The target is a BON domain-containing protein from Phycisphaerae, possibly just one domain of it: MSDAGIARASLATHPEADLEDPRVPETIVAAARGIAERTGVEIVDIEWRSRTLAVGVRGPEITAIGLLAELRRSTDRWHRDRGDGPLWQDGDDRRGPGV

The starting binder is a 76-residue minibinder: SSLLKEIKDLYKKLENIPGSVHKKTRKQLINEFAMYLRVLKDLIKEDKDEAIISARKELKAIKKELLKLKEKEEKQ

In silico complex, binder last:
């Protein structure tokens, strides 16, 4: 497996999501790591880039897409259950790197 | 479609494979399989052929690993 064996993808937060509450970005990262542990997916890096969560995983692009799809589903539910509205932008967050 | 049915049938066969303590456990493989299945359902709905081929390849690889685990455990 080459350096290209790392797939990257990102999720952009909804403009009105409040990331100044540090529990929000911390919970999201913890949720991503929990998904990785349950699936055996290897997260190579995970970081906030402004209001976008960027994730790199060891494996094909579909692995990164799958991890982020699961993350979106669980954390959007969590954020809505708090009464805080949508967490992520609509649409194309299942796609490859940052698009 | 027939691809989605094929994958669901494969998932059902894999549910009965006992776990392992090696690289990935049986539970981890099943969870990863379910993750790919959910993504594949969306990709089929959106008719994204290249991503479907990639997802199918990964599901087949997981099936192979789970069958290896089953064979090892049946010898014990």
């Amino acid at each position: 497996m080459s350096d290209a064996g790392i797939a990257r993808a990102s999720l952009a937060t909804h403009p009105e999501a409040d990331l100044e509450d540090p529990r929000v970005p911390e919970t999201i990262v913890a949720a991503a790591r929990g998904i990785a542990e349950r699936t055996g997916v290897e997260i190579v890096d995970i970081e906030w880039r402004s209001r976008t969560l960027a994730v790199g995983v060891r494996g094909p692009e579909i692995t990164a897409i799958g991890l982020l799809a699961e993350l979106r589903r669980s954390t959007d539910r969590w954020h809505r259950d708090r009464g805080d509205g949508p967490l992520w932008q609509d649409g194309d967050d299942r796609r490859g790197p940052g698009v | 479609s027939s691809l989605l049915k094929e994958i669901k049938d494969l998932y059902k066969k894999l549910e009965n494979i006992p776990g392992s303590v090696h690289k990935k456990t049986r539970k981890q493989l099943i969870n990863e399989f379910a993750m790919y299945l959910r993504v594949l359902k969306d990709l089929i709905k959106e008719d994204k052929d290249e991503a479907i081929i990639s997802a199918r390849k990964e599901l087949k690889a997981i099936k192979k690993e789970l069958l290896k685990l089953k064979e090892k455990e049946e010898k014990q």

The site on the target includes Glu37 to Thr39 and a stretch from Ile62 to Arg73, both helical, together with the loop residues Gly40, Val41, Pro60 and Arg94. The binder meets it mainly through helix 2. Its Gln28 and Asn31 hydrogen-bond to the target's backbone, its Met35, Tyr36 and Val39 lie against the target helix bearing Ile62 and Gly66, and its Arg38 and Glu46 form salt bridges with the target's Glu70 and Arg94.

All structures and binding outcomes here are computed, not measured. Each variant changes the binder and is compared with the running best.

## Variant 1

Q: After Asp42Tyr, is the binder predicted to bind more or less avidly?

A: More avidly, it seems, and this becomes the running best. On helix 2, Asp42 only grazes the target's Arg94, and Tyr42 only grazes its Asp92, while the binder's Ser54 gains contact with target Ile62. Such light contacts explain little, though losing a negative charge beside a partly acidic target tail may help.

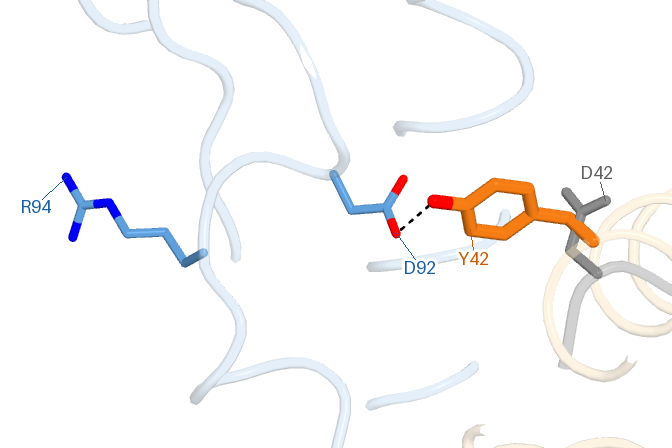
Asp42Tyr near the target's Asp92 and Arg94, with the old side chain gray, the new one orange and target residues blue. Here and below, any dashes link polar atoms that lie close in one sampled model; the text counts only contacts that most of the models share.

## Variant 2

Q: Is Leu59Tyr bad news for predicted binding?

A: Yes, it suffers. Neither residue at this helix 3 position touches the target steadily, yet the pose shifts. The binder's Met35 trades target Glu70 for Thr39, and its Val39 trades target Gly66 for Ile65. The larger ring may disturb the binder's own packing.

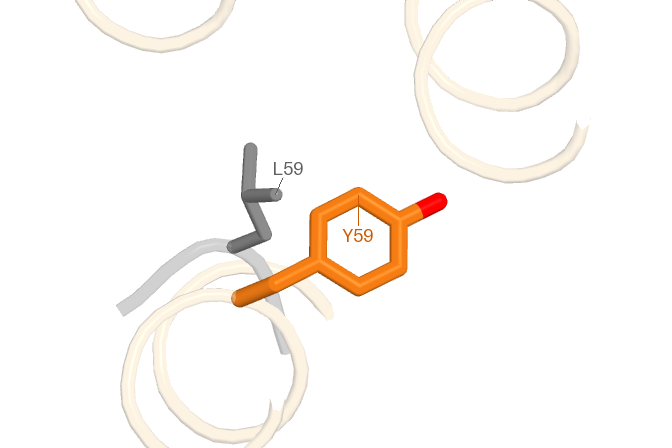
Leu59Tyr, with the old binder laid onto the new pose and no target residue close enough to draw.

## Variant 3

Q: In what direction, if any, would Ala51Val move predicted binding?

A: Sharply downward. Ala51, on helix 3, just brushes the target's Ile62, and with valine no reliable pose emerges. A branched side chain may be too bulky here, and it also suits a helix less well.

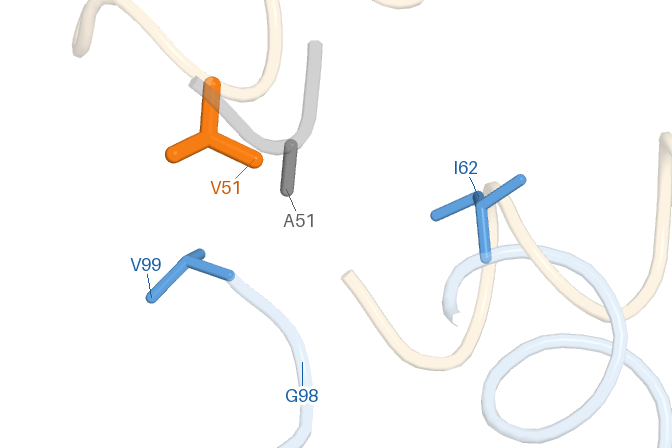
Ala51Val laid onto the earlier design's pose, with the target's Ile62, Gly98 and Val99.

## Variant 4

Q: Would you say Met35Gln/Ala55Glu pushes the expected affinity up or down?

A: Far down, with no trustworthy pose. In the running best, Met35 on helix 2 lies against the target's Gly66 and Glu70, and Ala55 on helix 3 against its Ile62. Both changes put polar groups where nonpolar ones were packing, so either could be responsible.

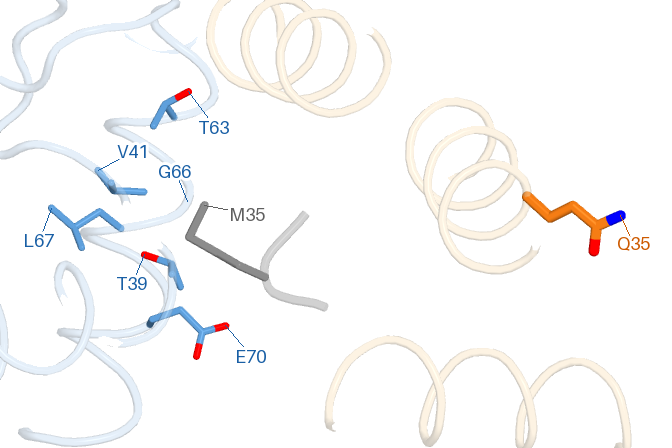
Met35Gln laid onto the earlier design's pose, with target residues including Thr39, Gly66 and Glu70.

## Variant 5

Q: After Glu32Arg, should the binder hold the target more or less avidly?

A: Much more avidly, by prediction, making this the running best. Glu32, on helix 2, simply rests against the target's Thr39. Arg32 keeps that contact and hydrogen-bonds to the backbone of target Thr39 and Gly40. Backbone carbonyls left exposed at a helix end welcome a long, positively charged donor, which probably explains the gain. The binder's Lys24 also gains a salt bridge to target Glu37, although some packing elsewhere is lost.

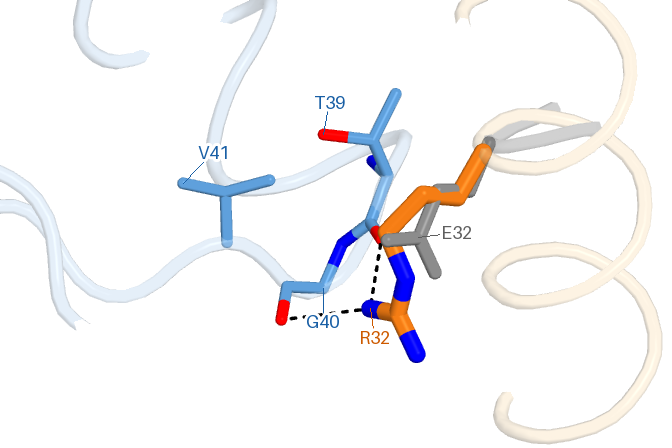
Glu32Arg beside the target's Thr39, Gly40 and Val41.

## Variant 6

Q: Does Tyr36Leu spell trouble for predicted binding?

A: Yes, it weakens. Tyr36, in the middle of helix 2, lies against the target's Ile62 and Thr63 and hydrogen-bonds to Thr63. Leucine keeps only Ile62. The ring's reach and its hydroxyl seem to matter more than the packing gained by the binder's Arg32 and Ala55.

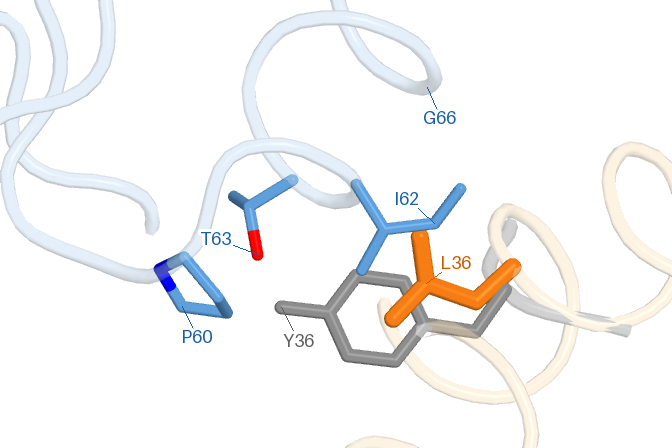
Tyr36Leu with the target's Pro60, Ile62, Thr63 and Gly66.

## Variant 7

Q: Which way, if any, does Tyr42Leu move predicted binding?

A: Neither way; it stays about level, and the running best keeps tyrosine. Tyr42 now rests on Pro97 in the target's tail, whereas leucine finds no steady partner. That ring contact appears dispensable, so the earlier gain may owe more to removing aspartate.

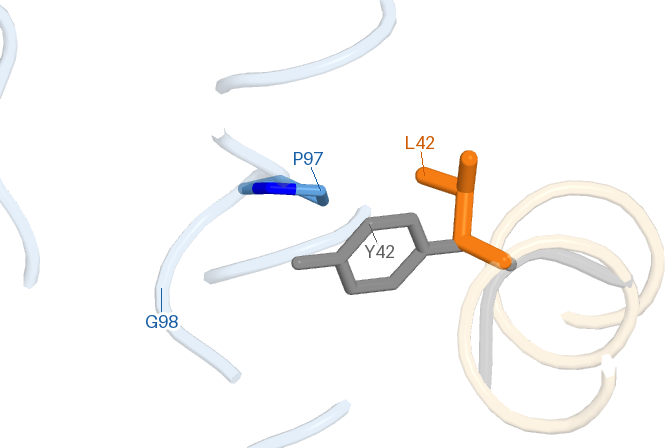
Tyr42Leu near the target's Pro97 and Gly98.

## Variant 8

Q: What is your guess for Arg32Asn: affinity up or down?

A: The prediction is steeply down, and no dependable pose remains. Asparagine can donate hydrogen bonds, but it is uncharged and probably too short to reach the backbone of target Thr39 and Gly40 as arginine does.

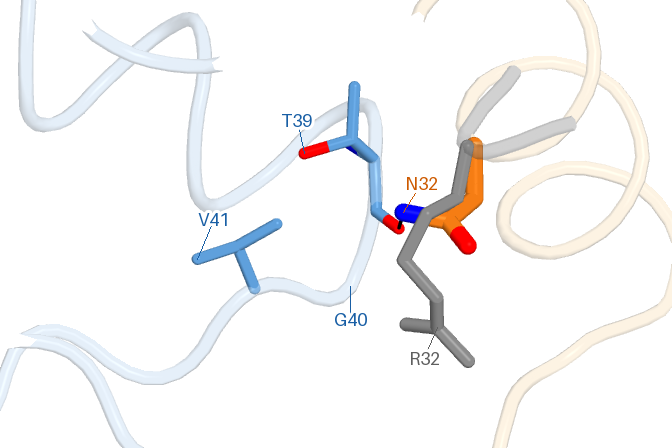
Arg32Asn with the target's Thr39, Gly40 and Val41.

## Variant 9

Q: With Lys41Ala/Glu58Gln, is modelled binding more or less avid?

A: Less avid, it seems. Position 41, on helix 2, has no steady target contact either way. On helix 3, Gln58 lies against the target's Pro60 and Ile62 just as Glu58 does. The contacts do not explain the loss, and this variant alone cannot assign it to either change.

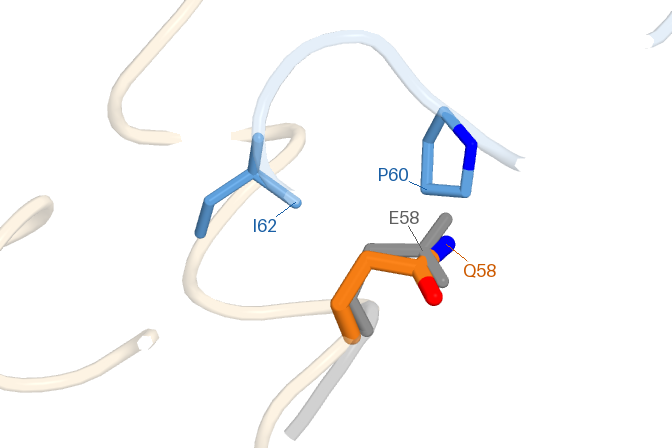
Glu58Gln against the target's Pro60 and Ile62.

## Variant 10

Q: Is Arg32Gln bad news for the expected binding?

A: Yes, very bad: no convincing pose is found. Glutamine is longer than asparagine, yet still seems unable to replace arginine at the backbone of target Thr39 and Gly40. Why the original glutamate allowed a pose when these amides do not is unclear.

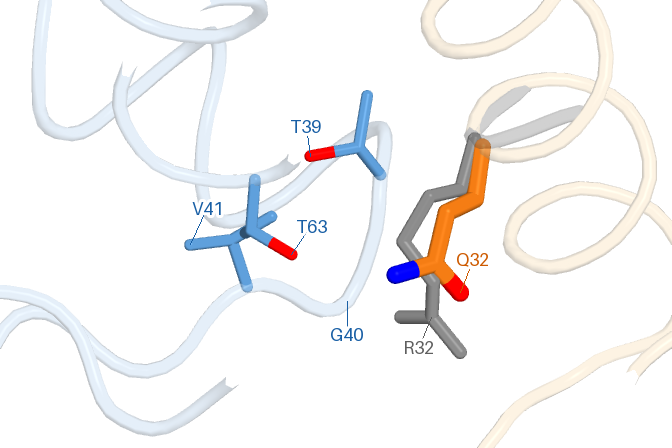
Arg32Gln with the target's Thr39, Gly40, Val41 and Thr63.

## Variant 11

Q: In what direction, if any, would Glu58Val take predicted binding?

A: A long way downward. Glu58 spans the target's Pro60 and Ile62, while valine touches only Ile62. Even against nonpolar partners, reach appears to count for more than greasiness, and valine may also unsettle helix 3.

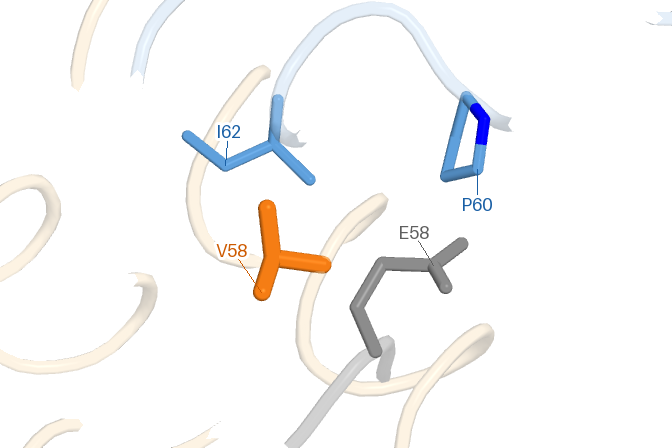
Glu58Val beside the target's Pro60 and Ile62.

## Variant 12

Q: Do you think Ile7Leu/Lys45Glu raises or lowers the computed affinity?

A: It raises it, and both changes enter the running best. Neither position 7, on helix 1, nor position 45, on helix 2, touches the target steadily before or after. The binder's Arg32 even loses its packing on target Thr39, while keeping its hydrogen bonds. The contacts offer no explanation, and neither change can be credited alone.

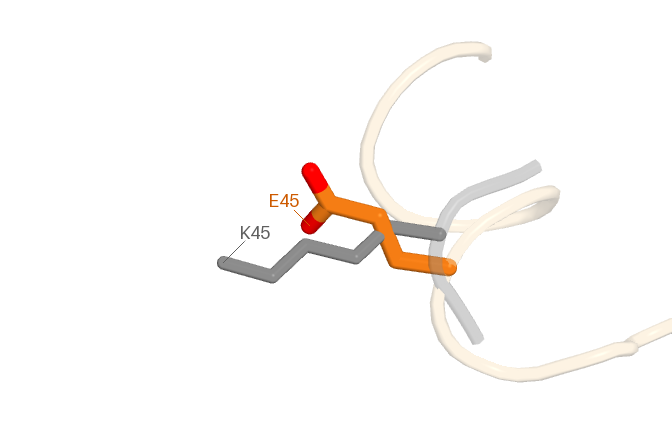
Lys45Glu, with no target residue near enough to draw.

## Variant 13

Q: After Met35Ala/Val39Ala, is the binder expected to bind more or less avidly?

A: Less avidly. The helix 2 alanines keep the same target partners, Gly66 and Glu70 for position 35 and Ile62 and Ile65 for position 39, but the pose shifts. Smaller side chains presumably bury less surface, though the two effects cannot be separated.

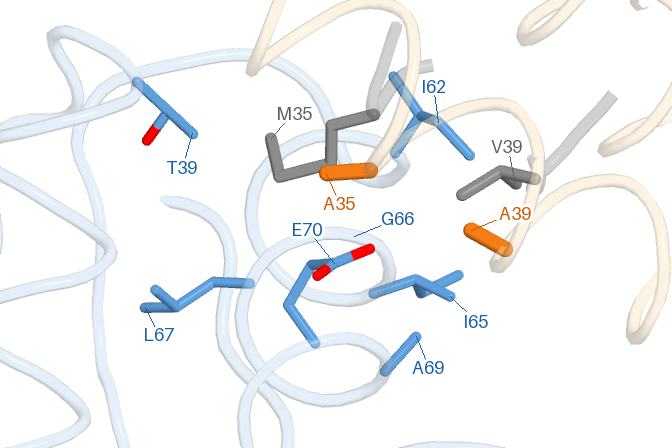
Met35Ala/Val39Ala with target residues including Ile62, Ile65, Gly66 and Glu70.

## Variant 14

Q: On the present running best, is Arg32Gln bad news for binding?

A: Yes, predicted binding falls heavily, again without a credible pose. Arg32's steady contacts here are just its hydrogen bonds to the backbone of target Thr39 and Gly40, which suggests that these bonds help anchor the binder.

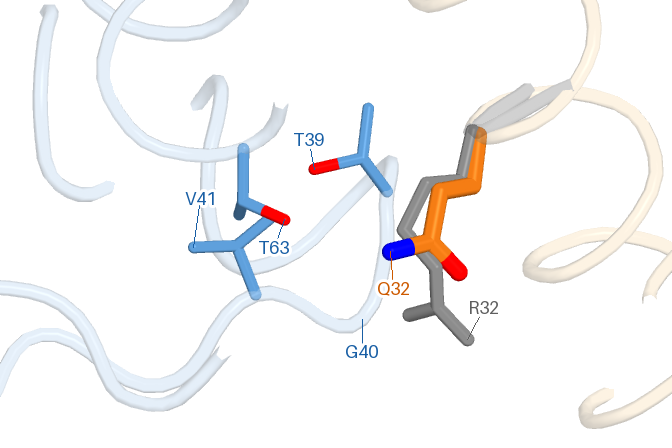
Arg32Gln near the target's Thr39, Gly40, Val41 and Thr63.

## Variant 15

Q: Where, if anywhere, does Gly19Ala move predicted binding?

A: Downward. This binder loop position makes no steady target contact with either residue, so the contacts give no reason. Glycine may permit a backbone turn that alanine strains.

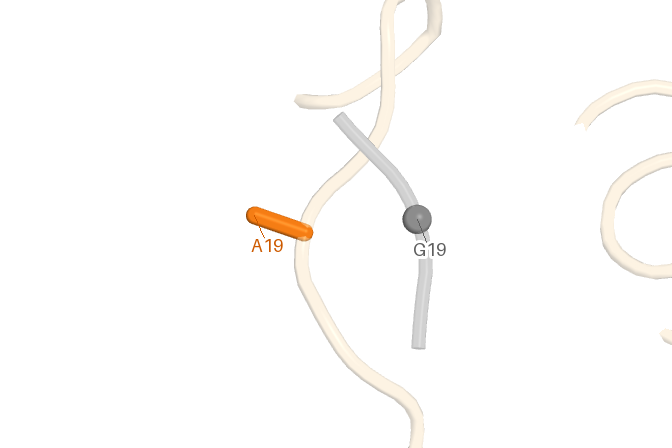
Gly19Ala, with no target residue within drawing range.

## Variant 16

Q: What is your view of Tyr36Ser/Tyr42Asp: expected affinity up or down?

A: Well down. Ser36 merely skims the target's Ile62 and loses Thr63, hydrogen bond included. Asp42 gives up the contact that Tyr42 now makes with target Arg94. Earlier single changes favor tyrosine over leucine at 36 and over aspartate at 42, so both changes may contribute.

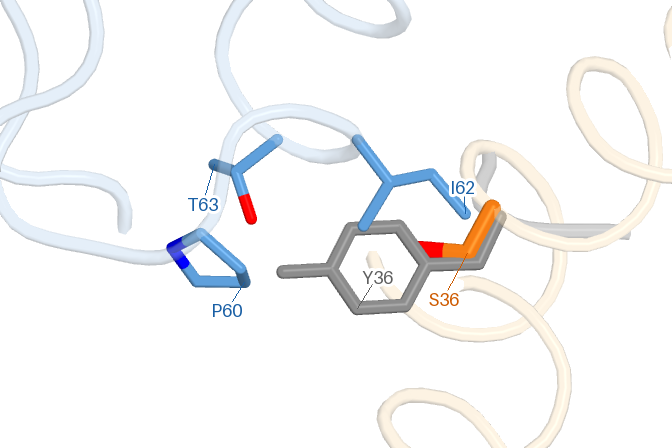
Tyr36Ser with the target's Pro60, Ile62 and Thr63.

## Variant 17

Q: After Glu58Gln alone, is predicted binding more or less avid?

A: Apparently neither, and the running best keeps glutamate. Gln58 preserves the packing on target Pro60 and Ile62, and the binder's Tyr42 picks up target Gly96. Length seems to matter at 58 more than charge. This points to Lys41Ala as the likelier cause of the loss in variant 9, although the background differs.

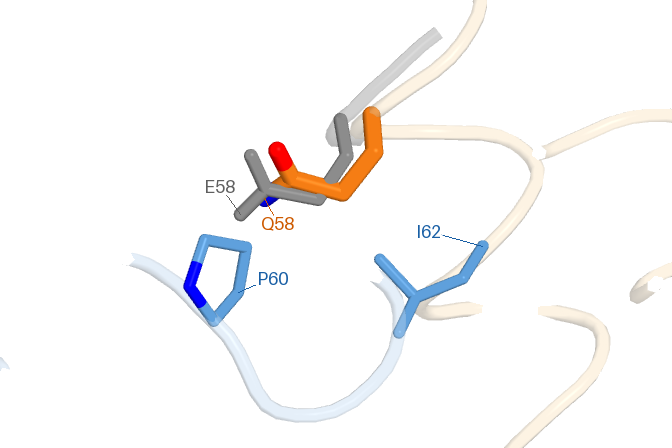
Glu58Gln next to the target's Pro60 and Ile62.

## Variant 18

Q: Is Tyr42Phe/Glu58Gln bad news for modelled binding?

A: No, it is neutral news, and the running best stands. Gln58 again covers target Pro60 and Ile62, while Phe42 leans on target Arg95 instead of Arg94. The hydroxyl at 42 seems unnecessary, and the shifting partners suggest a loose association with the target's tail.

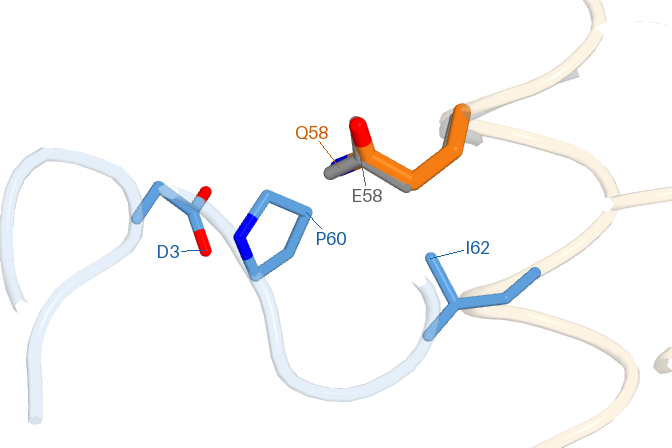
Glu58Gln with the target's Asp3, Pro60 and Ile62.

## Variant 19

Q: In what direction, if any, would Met35Ala/Glu46Lys send predicted binding?

A: Strongly downward. Ala35 keeps target Glu70 but loses Gly66. Glu46, on helix 2, has no steady partner in the running best, and Lys46 comes just within reach of the target's like-charged Arg95. Poorer packing, repulsion or both could be responsible.

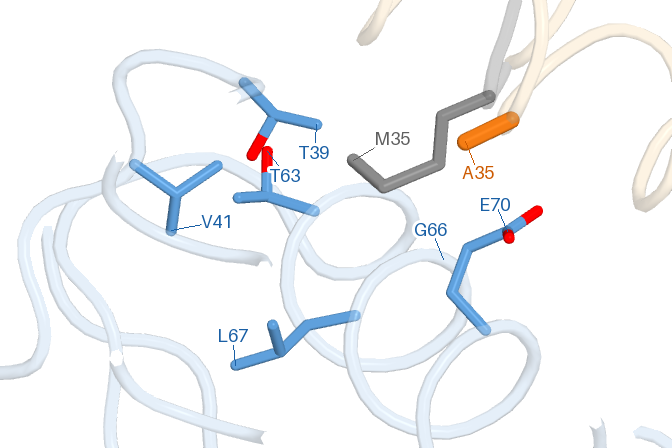
Met35Ala with target residues including Thr39, Gly66 and Glu70.

## The overall best

Variant 12 is the best design, with a confidently modelled interface and far stronger predicted binding than the start. It carries Ile7Leu/Glu32Arg/Asp42Tyr/Lys45Glu: SSLLKELKDLYKKLENIPGSVHKKTRKQLINRFAMYLRVLKYLIEEDKDEAIISARKELKAIKKELLKLKEKEEKQ

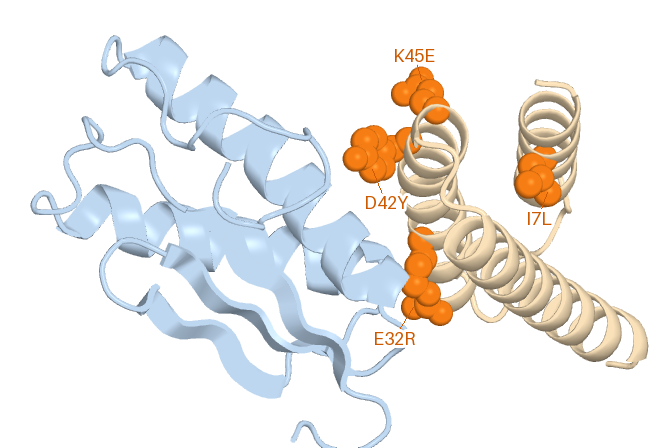
The whole final complex, with the target pale blue, the binder pale orange and the side chains that differ from the start as orange spheres.

## What this target wants

The predictions favor a binder helix that offers hydrogen bonds to the target's backbone from Glu37 to Gly40. Arginine at binder position 32 is the clearest preference, since neither amide substitutes for it. The binder's Gln28 and Asn31 bond to the same stretch, and its Lys24 and Arg38 pair with target Glu37 and Glu70, though these positions are untested.

Around the target's Ile62, the predictions favor side chains that fill the surface. On the binder, that means tyrosine at 36 to bond with target Thr63, a long residue such as glutamate or glutamine at 58, and a small one at 51. Met35 and Val39 look worth keeping, though they are changed only in pairs of changes. Position 42 accepts tyrosine, leucine or phenylalanine, with aspartate disfavored.

The predictions argue against shortening these packing side chains, making positions 35 and 55 polar together, or combining alanine at 35 with lysine at 46. They also favor leaving the binder's Gly19, Leu59 and probably Lys41 alone, even though none steadily touches the target.